# A minibinder for the DUF5655 domain-containing protein

The target was a DUF5655 domain-containing protein from Balneolaceae.

Target sequence: MGTNEEALSTAIQKLRNNLSDIARVQEWADFMGYEDPKTFGEKFHQHYNVRPHRAMVYIRLKSVARYLRDPEDYSNHHIARVHSFPGEKALNNFTNYHTGYCPTDLKTMPEEQVHALLEKLGSKIRE

Starting binder sequence: SEEEMRQNRYTAQYIVEVAVEEEPTLEAALAMFQKRLAKADGDMAEALKIMVEMVKELIKEEKNQ

In silico complex, binder last:
């Protein structure tokens, strides 16, 4: 029943910890214990003043950028898999659509530029 | 190829969901995608074509209710 719903304050961390299993807002709602994704979305919006699809974009991009710039030098195939993309092409299209940059650009641009880009994308989301 | 279409469809589904949530109407989302498509090429143009078709189908479904 809906009484298994987790507090909305945990939603951001829940997504961060499960990016490989949560690709869509319906799945995010499921992980939070909501039977109805519309109810999750409404409560998410009330709590954060941002809509869940937009929040998911920001959180996923922030993690992708972190992986791209990590000294471990993860392959784009690995980054796609960890972030619920079916392959590198989907990762490339996602990053290009939402930022205007390809993964190579996000990896190589100055740190300050990446931070400014991500701040613009997440300006409505409080962590 | 079949894999390329699967990845383009994944991208399209994700982005259409964001647009439907954020735009005031399905027609506004369609106009936004058509504008982006006019400037796009390569894989992104392929994904945007799919997005345009998805939103057109949503508009048809809305009118049939």
């Amino acid at each position: 029943m809906g009484t298994n719903e987790e507090a909305l304050s945990t939603a951001i961390q829940k997504l961060r910890n499960n990016l490989s299993d949560i690709a869509r807002v319906q799945e995010w709602a499921d992980f939070m214990g909501y039977e109805d994704p519309k109810t999750f979305g409404e409560k998410f919006h009330q709590h954060y003043n941002v809509r869940p699809h937009r929040a998911m974009v920001y959180i996923r991009l922030k993690s992708v950028a972190r992986y791209l710039r990590d000294p471990e030098d993860y392959s784009n195939h690995h980054i796609a898999r960890v972030h619920s993309f079916p392959g590198e092409k989907a990762l490339n299209n996602f990053t290009n659509y939402h930022t205007g940059y390809c993964p190579t650009d996000l990896k190589t641009m100055p740190e300050e530029q990446v931070h400014a880009l991500l701040e613009k994308l997440g300006s409505k989301i409080r962590e | 190829s079949e894999e390329e279409m699967r990845q383009n469809r994944y991208t399209a589904q994700y982005i259409v969901e964001v647009a439907v949530e954020e735009e005031p109407t399905l027609e506004a989302a369609l106009a936004m995608f058509q504008k982006r498509l006019a400037k796009a090429d390569g894989d992104m143009a392929e994904a945007l074509k799919i997005m345009v078709e998805m939103v057109k189908e949503l508009i048809k479904e809305e009118k049939n209710q």

All structures and changes in binding described here were computed, and none was confirmed by measurement.

## The binder's first helix and its neighbours

Round 1 changed binder Glu4 to Lys and Glu21 to Pro, both in helix 1. Glu4 had formed a salt bridge with target Lys89, while Glu21 lay against target Arg51 and hydrogen-bonded to the side chain and backbone of target His53. The variant probably bound far less strongly than the starting design, and no reliable complex emerged. Charge repulsion and a helix-distorting proline were both plausible causes.

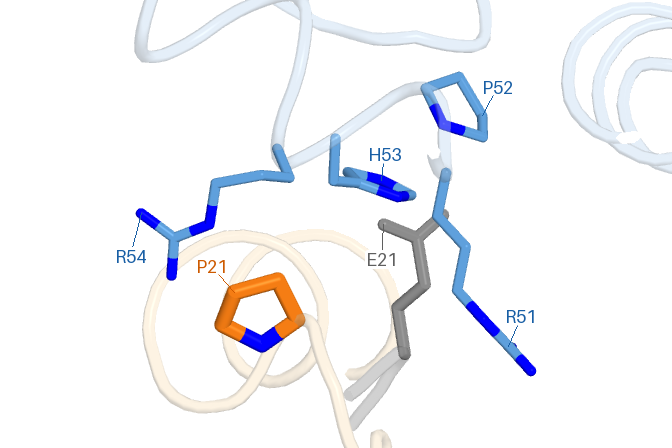
Glu21 to Pro, overlaid on the earlier pose near Arg51 and His53, with the old side chain gray, the new one orange and target residues blue. Each close-up shows one of several predicted models, with close polar atoms joined by dashes; some don't hold up in repeat predictions, and the text doesn't count them.

Round 2 changed Gln7 to Leu and Glu22 to Asp. Gln7 had hydrogen-bonded to the backbone of target Lys89 and Ala90, and Glu22 had paired with target Arg54. The mutations seemed to hurt predicted binding badly, leaving the binder's placement uncertain. Leucine's side chain cannot hydrogen-bond, and aspartate may have been too short.

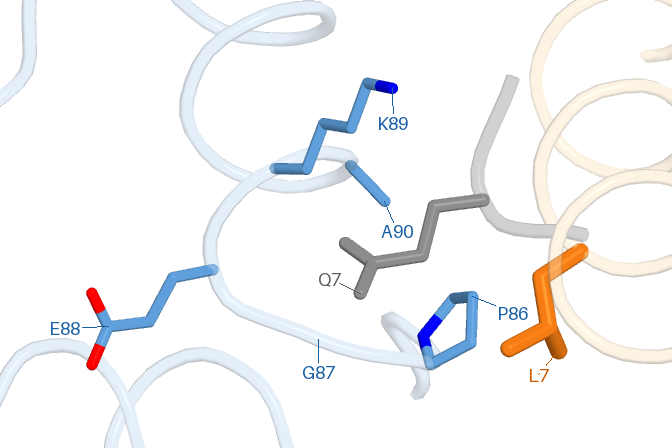
Gln7 to Leu beside target Pro86, Lys89 and Ala90.

Round 3 changed Glu22, the partner of target Arg54, to Asn, and Arg36, which rested on target Tyr97 from helix 2, to Lys. When these entered the working design, still the starting sequence, predicted binding weakened. No dependable pose resulted, perhaps because asparagine lacked charge or lysine lacked arginine's flat stacking surface.

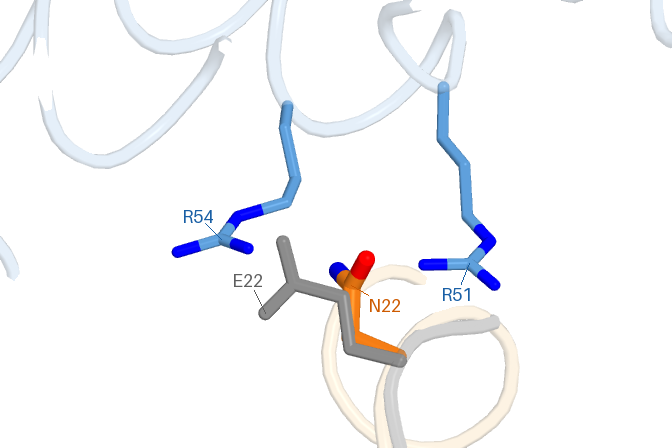
Glu22 to Asn near target Arg51 and Arg54.

Round 4 changed Glu22 to His, again opposite target Arg54, and Leu48 of helix 3, which grazed target Tyr97, to Gln. Prediction placed the variant far below the working design, without a settled pose. Histidine presumably could not replace the salt bridge, though glutamine might also have loosened the binder's own packing.

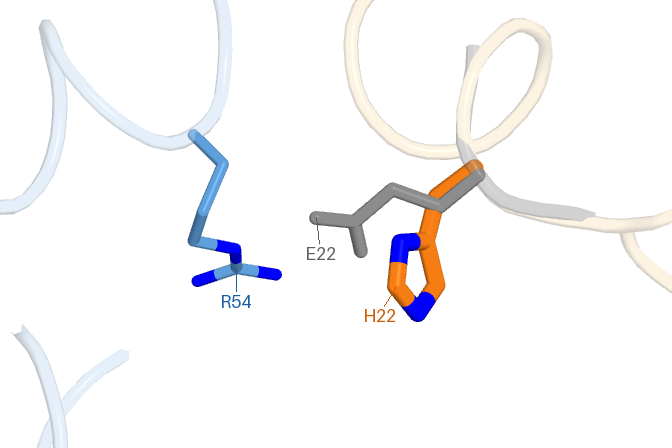
Glu22 to His, overlaid on the earlier pose by target Arg54.

Round 5 changed Thr11 to Leu and Gln13 to Trp. Thr11 had sat against target Asn93, whereas Gln13 only brushed target Arg24. Modelled with the target, the variant appeared a much weaker binder. Its position was unresolved, and either larger side chain might have crowded the interface.

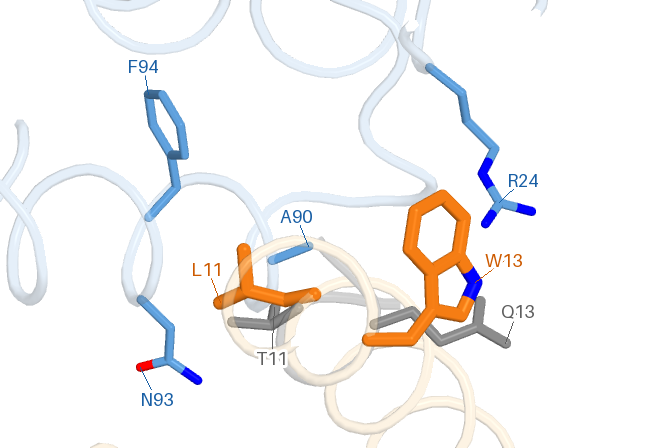
Thr11 to Leu and Gln13 to Trp near target Arg24, Ala90, Asn93 and Phe94.

## Around target Lys89, Arg24 and His53

Round 6 changed Asn8 to Arg and, in helix 3, Asp43 to Arg. Both had touched target Lys89, Asp43 through a salt bridge, and Asn8 also hydrogen-bonded to target Asn93. Predicted affinity stood about level with the working design, which was kept. The arginines only skimmed Asn93, and binder Phe33 and Met44 lost contacts. New hydrogen bonds, from binder Thr11 to the target Ala90 backbone and from binder Arg36 to target Tyr97, may have compensated.

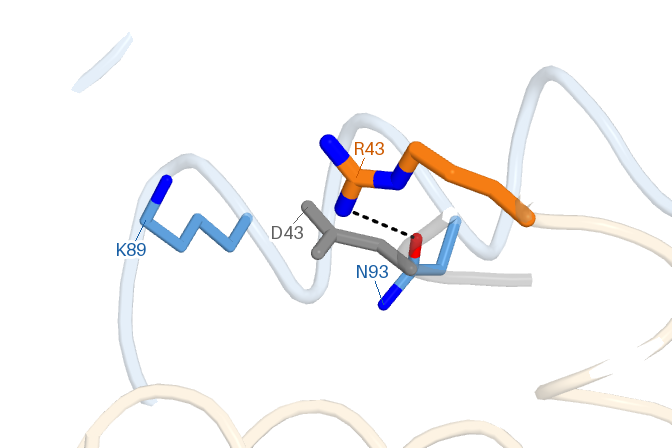
Asp43 to Arg beside target Lys89 and Asn93.

Round 7 changed Glu17 to Asp and Glu21 to Asp. The former had paired with target Arg24, and the latter had hydrogen-bonded to target His53. The variant probably bound about as strongly, and was not adopted. Asp17 barely reached Arg24, while Asp21 exchanged the hydrogen bonds for a salt bridge with target Arg51, suggesting that losses and gains balanced.

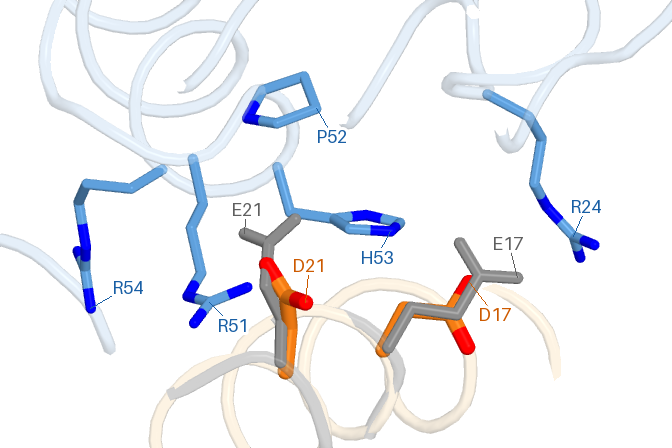
Glu17 to Asp and Glu21 to Asp near target Arg24, Arg51 and His53.

Round 8 changed Glu3, at the fringe of target Pro86, to Arg, and Glu4, paired with target Lys89, to Leu. The mutations seemed to hurt predicted binding, and no trustworthy pose was found. As in round 1, losing an acid near Lys89 was a possible cause.

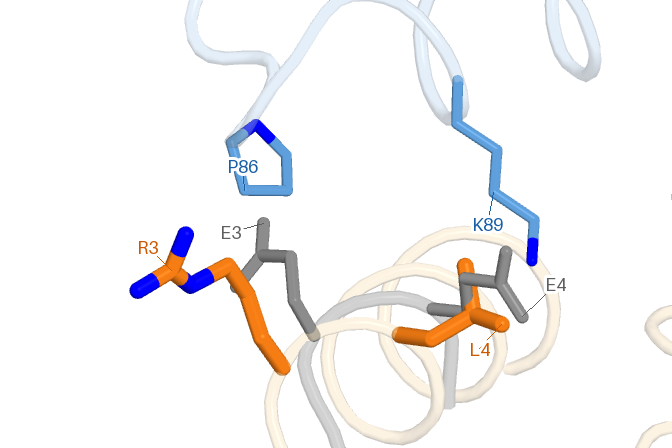
Glu3 to Arg and Glu4 to Leu near target Pro86 and Lys89.

## The target's Tyr97 helix and the surrounding surface

Round 9 changed Tyr10, which lay on target Pro86, to Glu, and Ile15, which lay on target Tyr97, to Phe. With these introduced, predicted binding improved, and the variant became the working design. Glu10 made no lasting contact, and binder Tyr14 lost its hydrogen bond to target Arg60, but Phe15 spread across target Asn93, Phe94 and Tyr97. The broader aromatic packing was the likelier benefit, although neither mutation was tried alone.

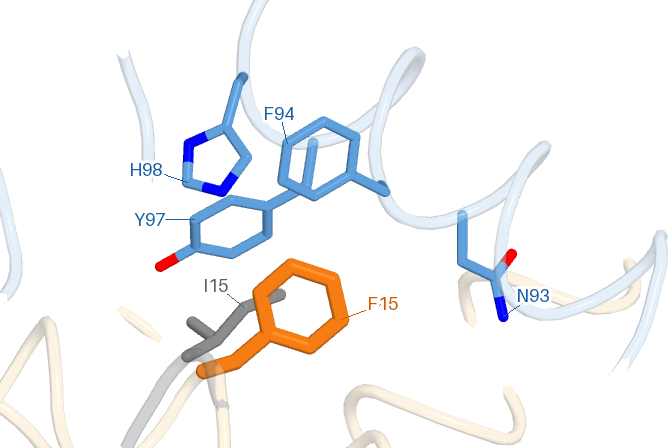
Ile15 to Phe among target Asn93, Phe94, Tyr97 and His98.

Round 10 changed Ala31 to Glu in helix 2 and Ala45 to Lys in helix 3. Neither alanine had consistently touched the target. Prediction placed the variant below the working design. The new residues also stayed clear, and binder Tyr14 slipped off target Val57, but the contacts offered little explanation.

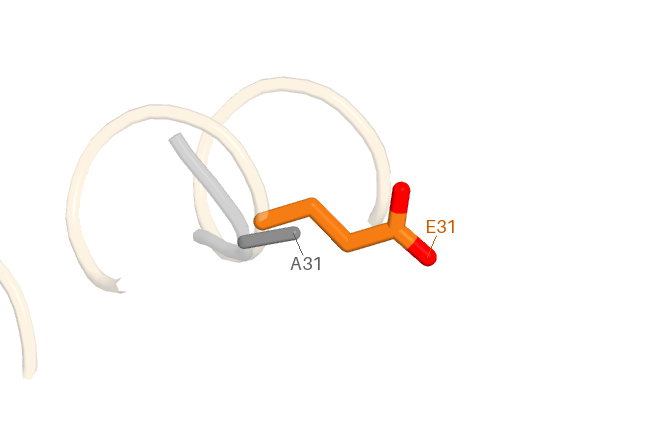
Ala31 to Glu, with no target residue close enough to draw.

Round 11 changed Glu17, paired with target Arg24, to Lys, and Met44 of helix 3, which covered target Asn93, Asn96 and Tyr97, to His. The modelled variant appeared a far weaker binder and had no well-defined pose. Lysine may have repelled Arg24, and rigid, polar histidine may have fitted less well than pliable methionine.

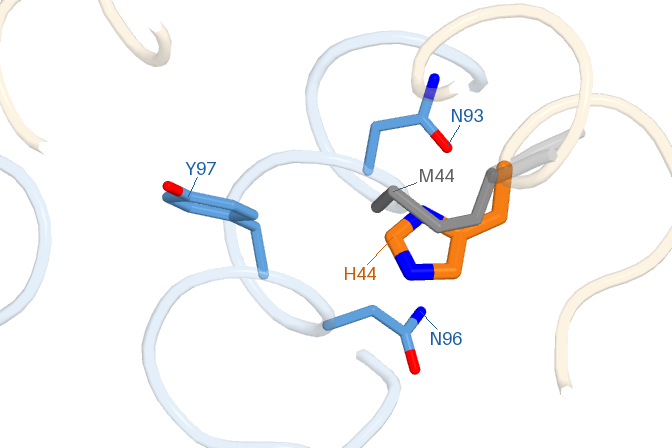
Met44 to His beside target Asn93, Asn96 and Tyr97.

Round 12 changed Glu17 to Tyr and Glu21 to Asp, at the contacts with target Arg24 and His53 respectively. Predicted affinity stood far below that of the working design, with the docking uncertain. Because Asp21 had been tolerated in round 7, albeit in another background, suspicion fell on the bulky, uncharged Tyr17.

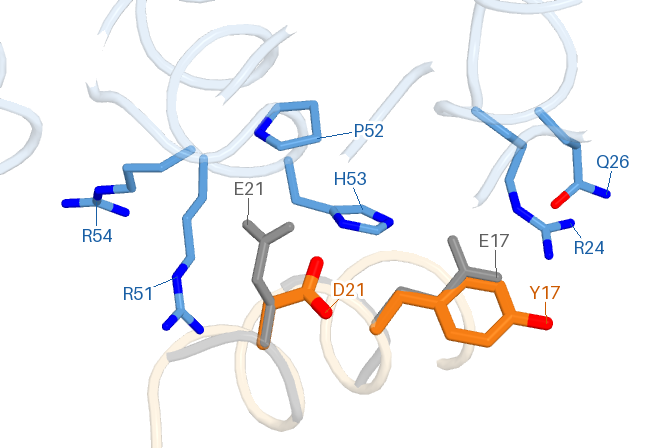
Glu17 to Tyr and Glu21 to Asp, overlaid on the earlier pose near target Arg24, Arg51 and His53.

## Target Phe94, His53 and Lys89

Round 13 changed Gln7, by then resting on target Pro86, to Glu, and Tyr14, resting on target Val57 and Phe94, to Arg. The variant probably bound far more strongly and became the working design. Glu7 stayed on Pro86, while Arg14 reached target Ala23 and hydrogen-bonded to the backbone of target Ser84. Binder Asn8 gained a hydrogen bond to target Lys89, and binder Thr11 met Pro86. Arginine's reach plausibly anchored the loop, though Glu7's charge may also have suited this basic surface.

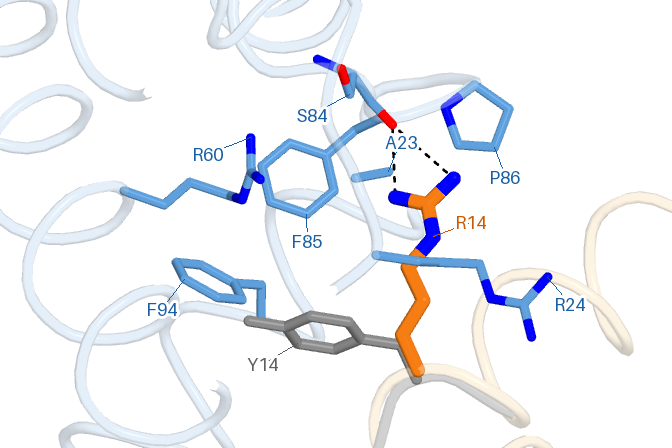
Tyr14 to Arg near target Ala23, Ser84 and Phe94.

Round 14 changed Glu21 to Ser and Met44 to Thr. Glu21 had hydrogen-bonded to target His53 and the backbone of target Arg54, and Met44 had lain across target Asn93 and Tyr97. The mutations seemed to hurt predicted binding severely. No convincing pose remained, and both shorter side chains may have left gaps.

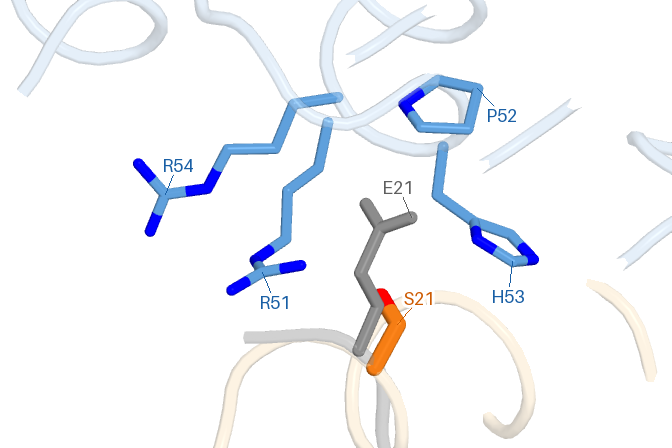
Glu21 to Ser near target Arg51, His53 and Arg54.

Round 15 changed Arg14, the link to target Ala23 and Ser84, to His, and Asp43, against target Lys89, to Phe. With these introduced, predicted binding weakened greatly. Phe43 still touched Lys89, but His14 turned to target Phe94 and hydrogen-bonded to target His98, while binder Thr11 left target Pro86 and Ala90. This supported, without proving, the value of arginine's hold on the loop.

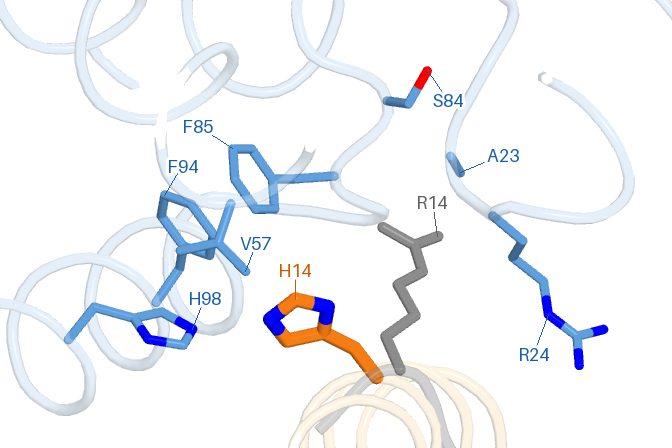
Arg14 to His near target Ser84, Phe94 and His98.

Round 16 changed Phe33, which met target Tyr97 from helix 2, to His, and Asp43, against target Lys89, to Glu. Prediction placed the variant far below the working design, with no clear binding mode. Histidine may have weakened the hydrophobic packing, but Glu43 could not be excluded as a cause.

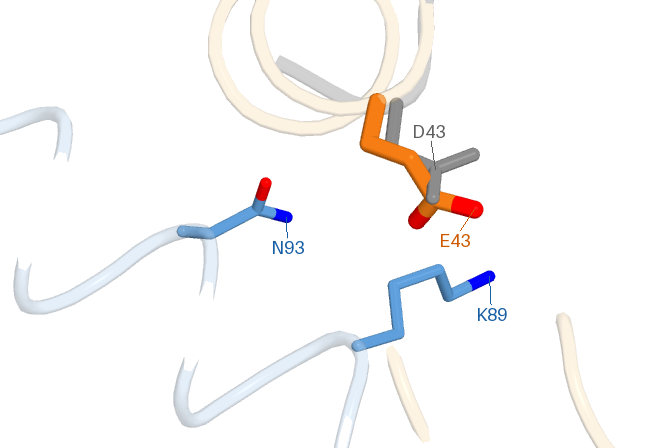
Asp43 to Glu, overlaid on the earlier pose by target Lys89 and Asn93.

Round 17 changed Glu21, at target Arg51, His53 and Arg54, to Arg, and Asp43, at target Lys89, to Glu. The modelled variant appeared a far weaker binder and could not be placed reliably. Arg21 likely faced repulsion from the target's arginines, although Glu43 again confounded the result.

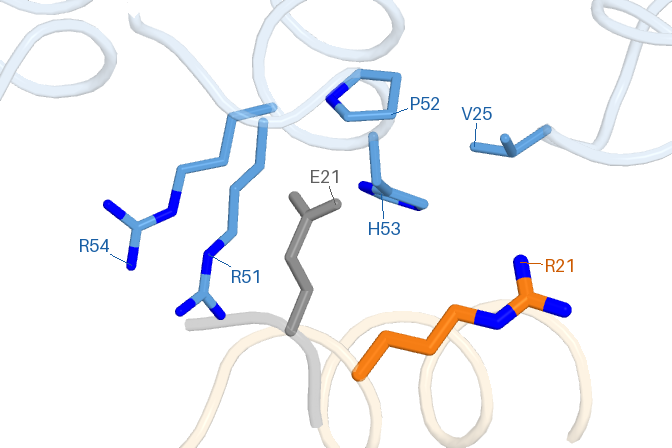
Glu21 to Arg near target Arg51, His53 and Arg54.

## The interface as a whole

The best design was that of round 13, carrying Gln7 to Glu, Tyr10 to Glu, Tyr14 to Arg and Ile15 to Phe. It was predicted to bind far better than the start, with a confidently modelled interface.

Final binder sequence: SEEEMRENRETAQRFVEVAVEEEPTLEAALAMFQKRLAKADGDMAEALKIMVEMVKELIKEEKNQ

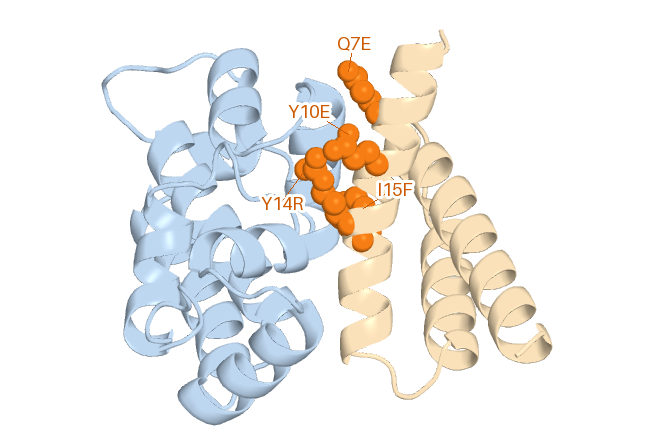
The final complex, with the target pale blue, the binder pale orange and side chains that differ from the start as orange spheres.

The predictions favored a first helix presenting acids to the target's basic residues: Glu4 to Lys89, Glu17 to Arg24, Glu22 to Arg54, and Glu21 to the site around His53. They favored a long hydrogen-bond donor, arginine, at binder position 14 for the target's Ser84 backbone, and a compact threonine at 11. Target Tyr97 appeared to want broad packing from binder Phe15, Phe33, Arg36 and Met44.

The predictions argued against removing or reversing those acidic charges, adding bulk at 11, or putting short or polar residues at 33 and 44. Aspartates at 17 and 21 were tolerated together, as were arginines at 8 and 43. Since every mutation came paired with another, each single-position preference remained an inference.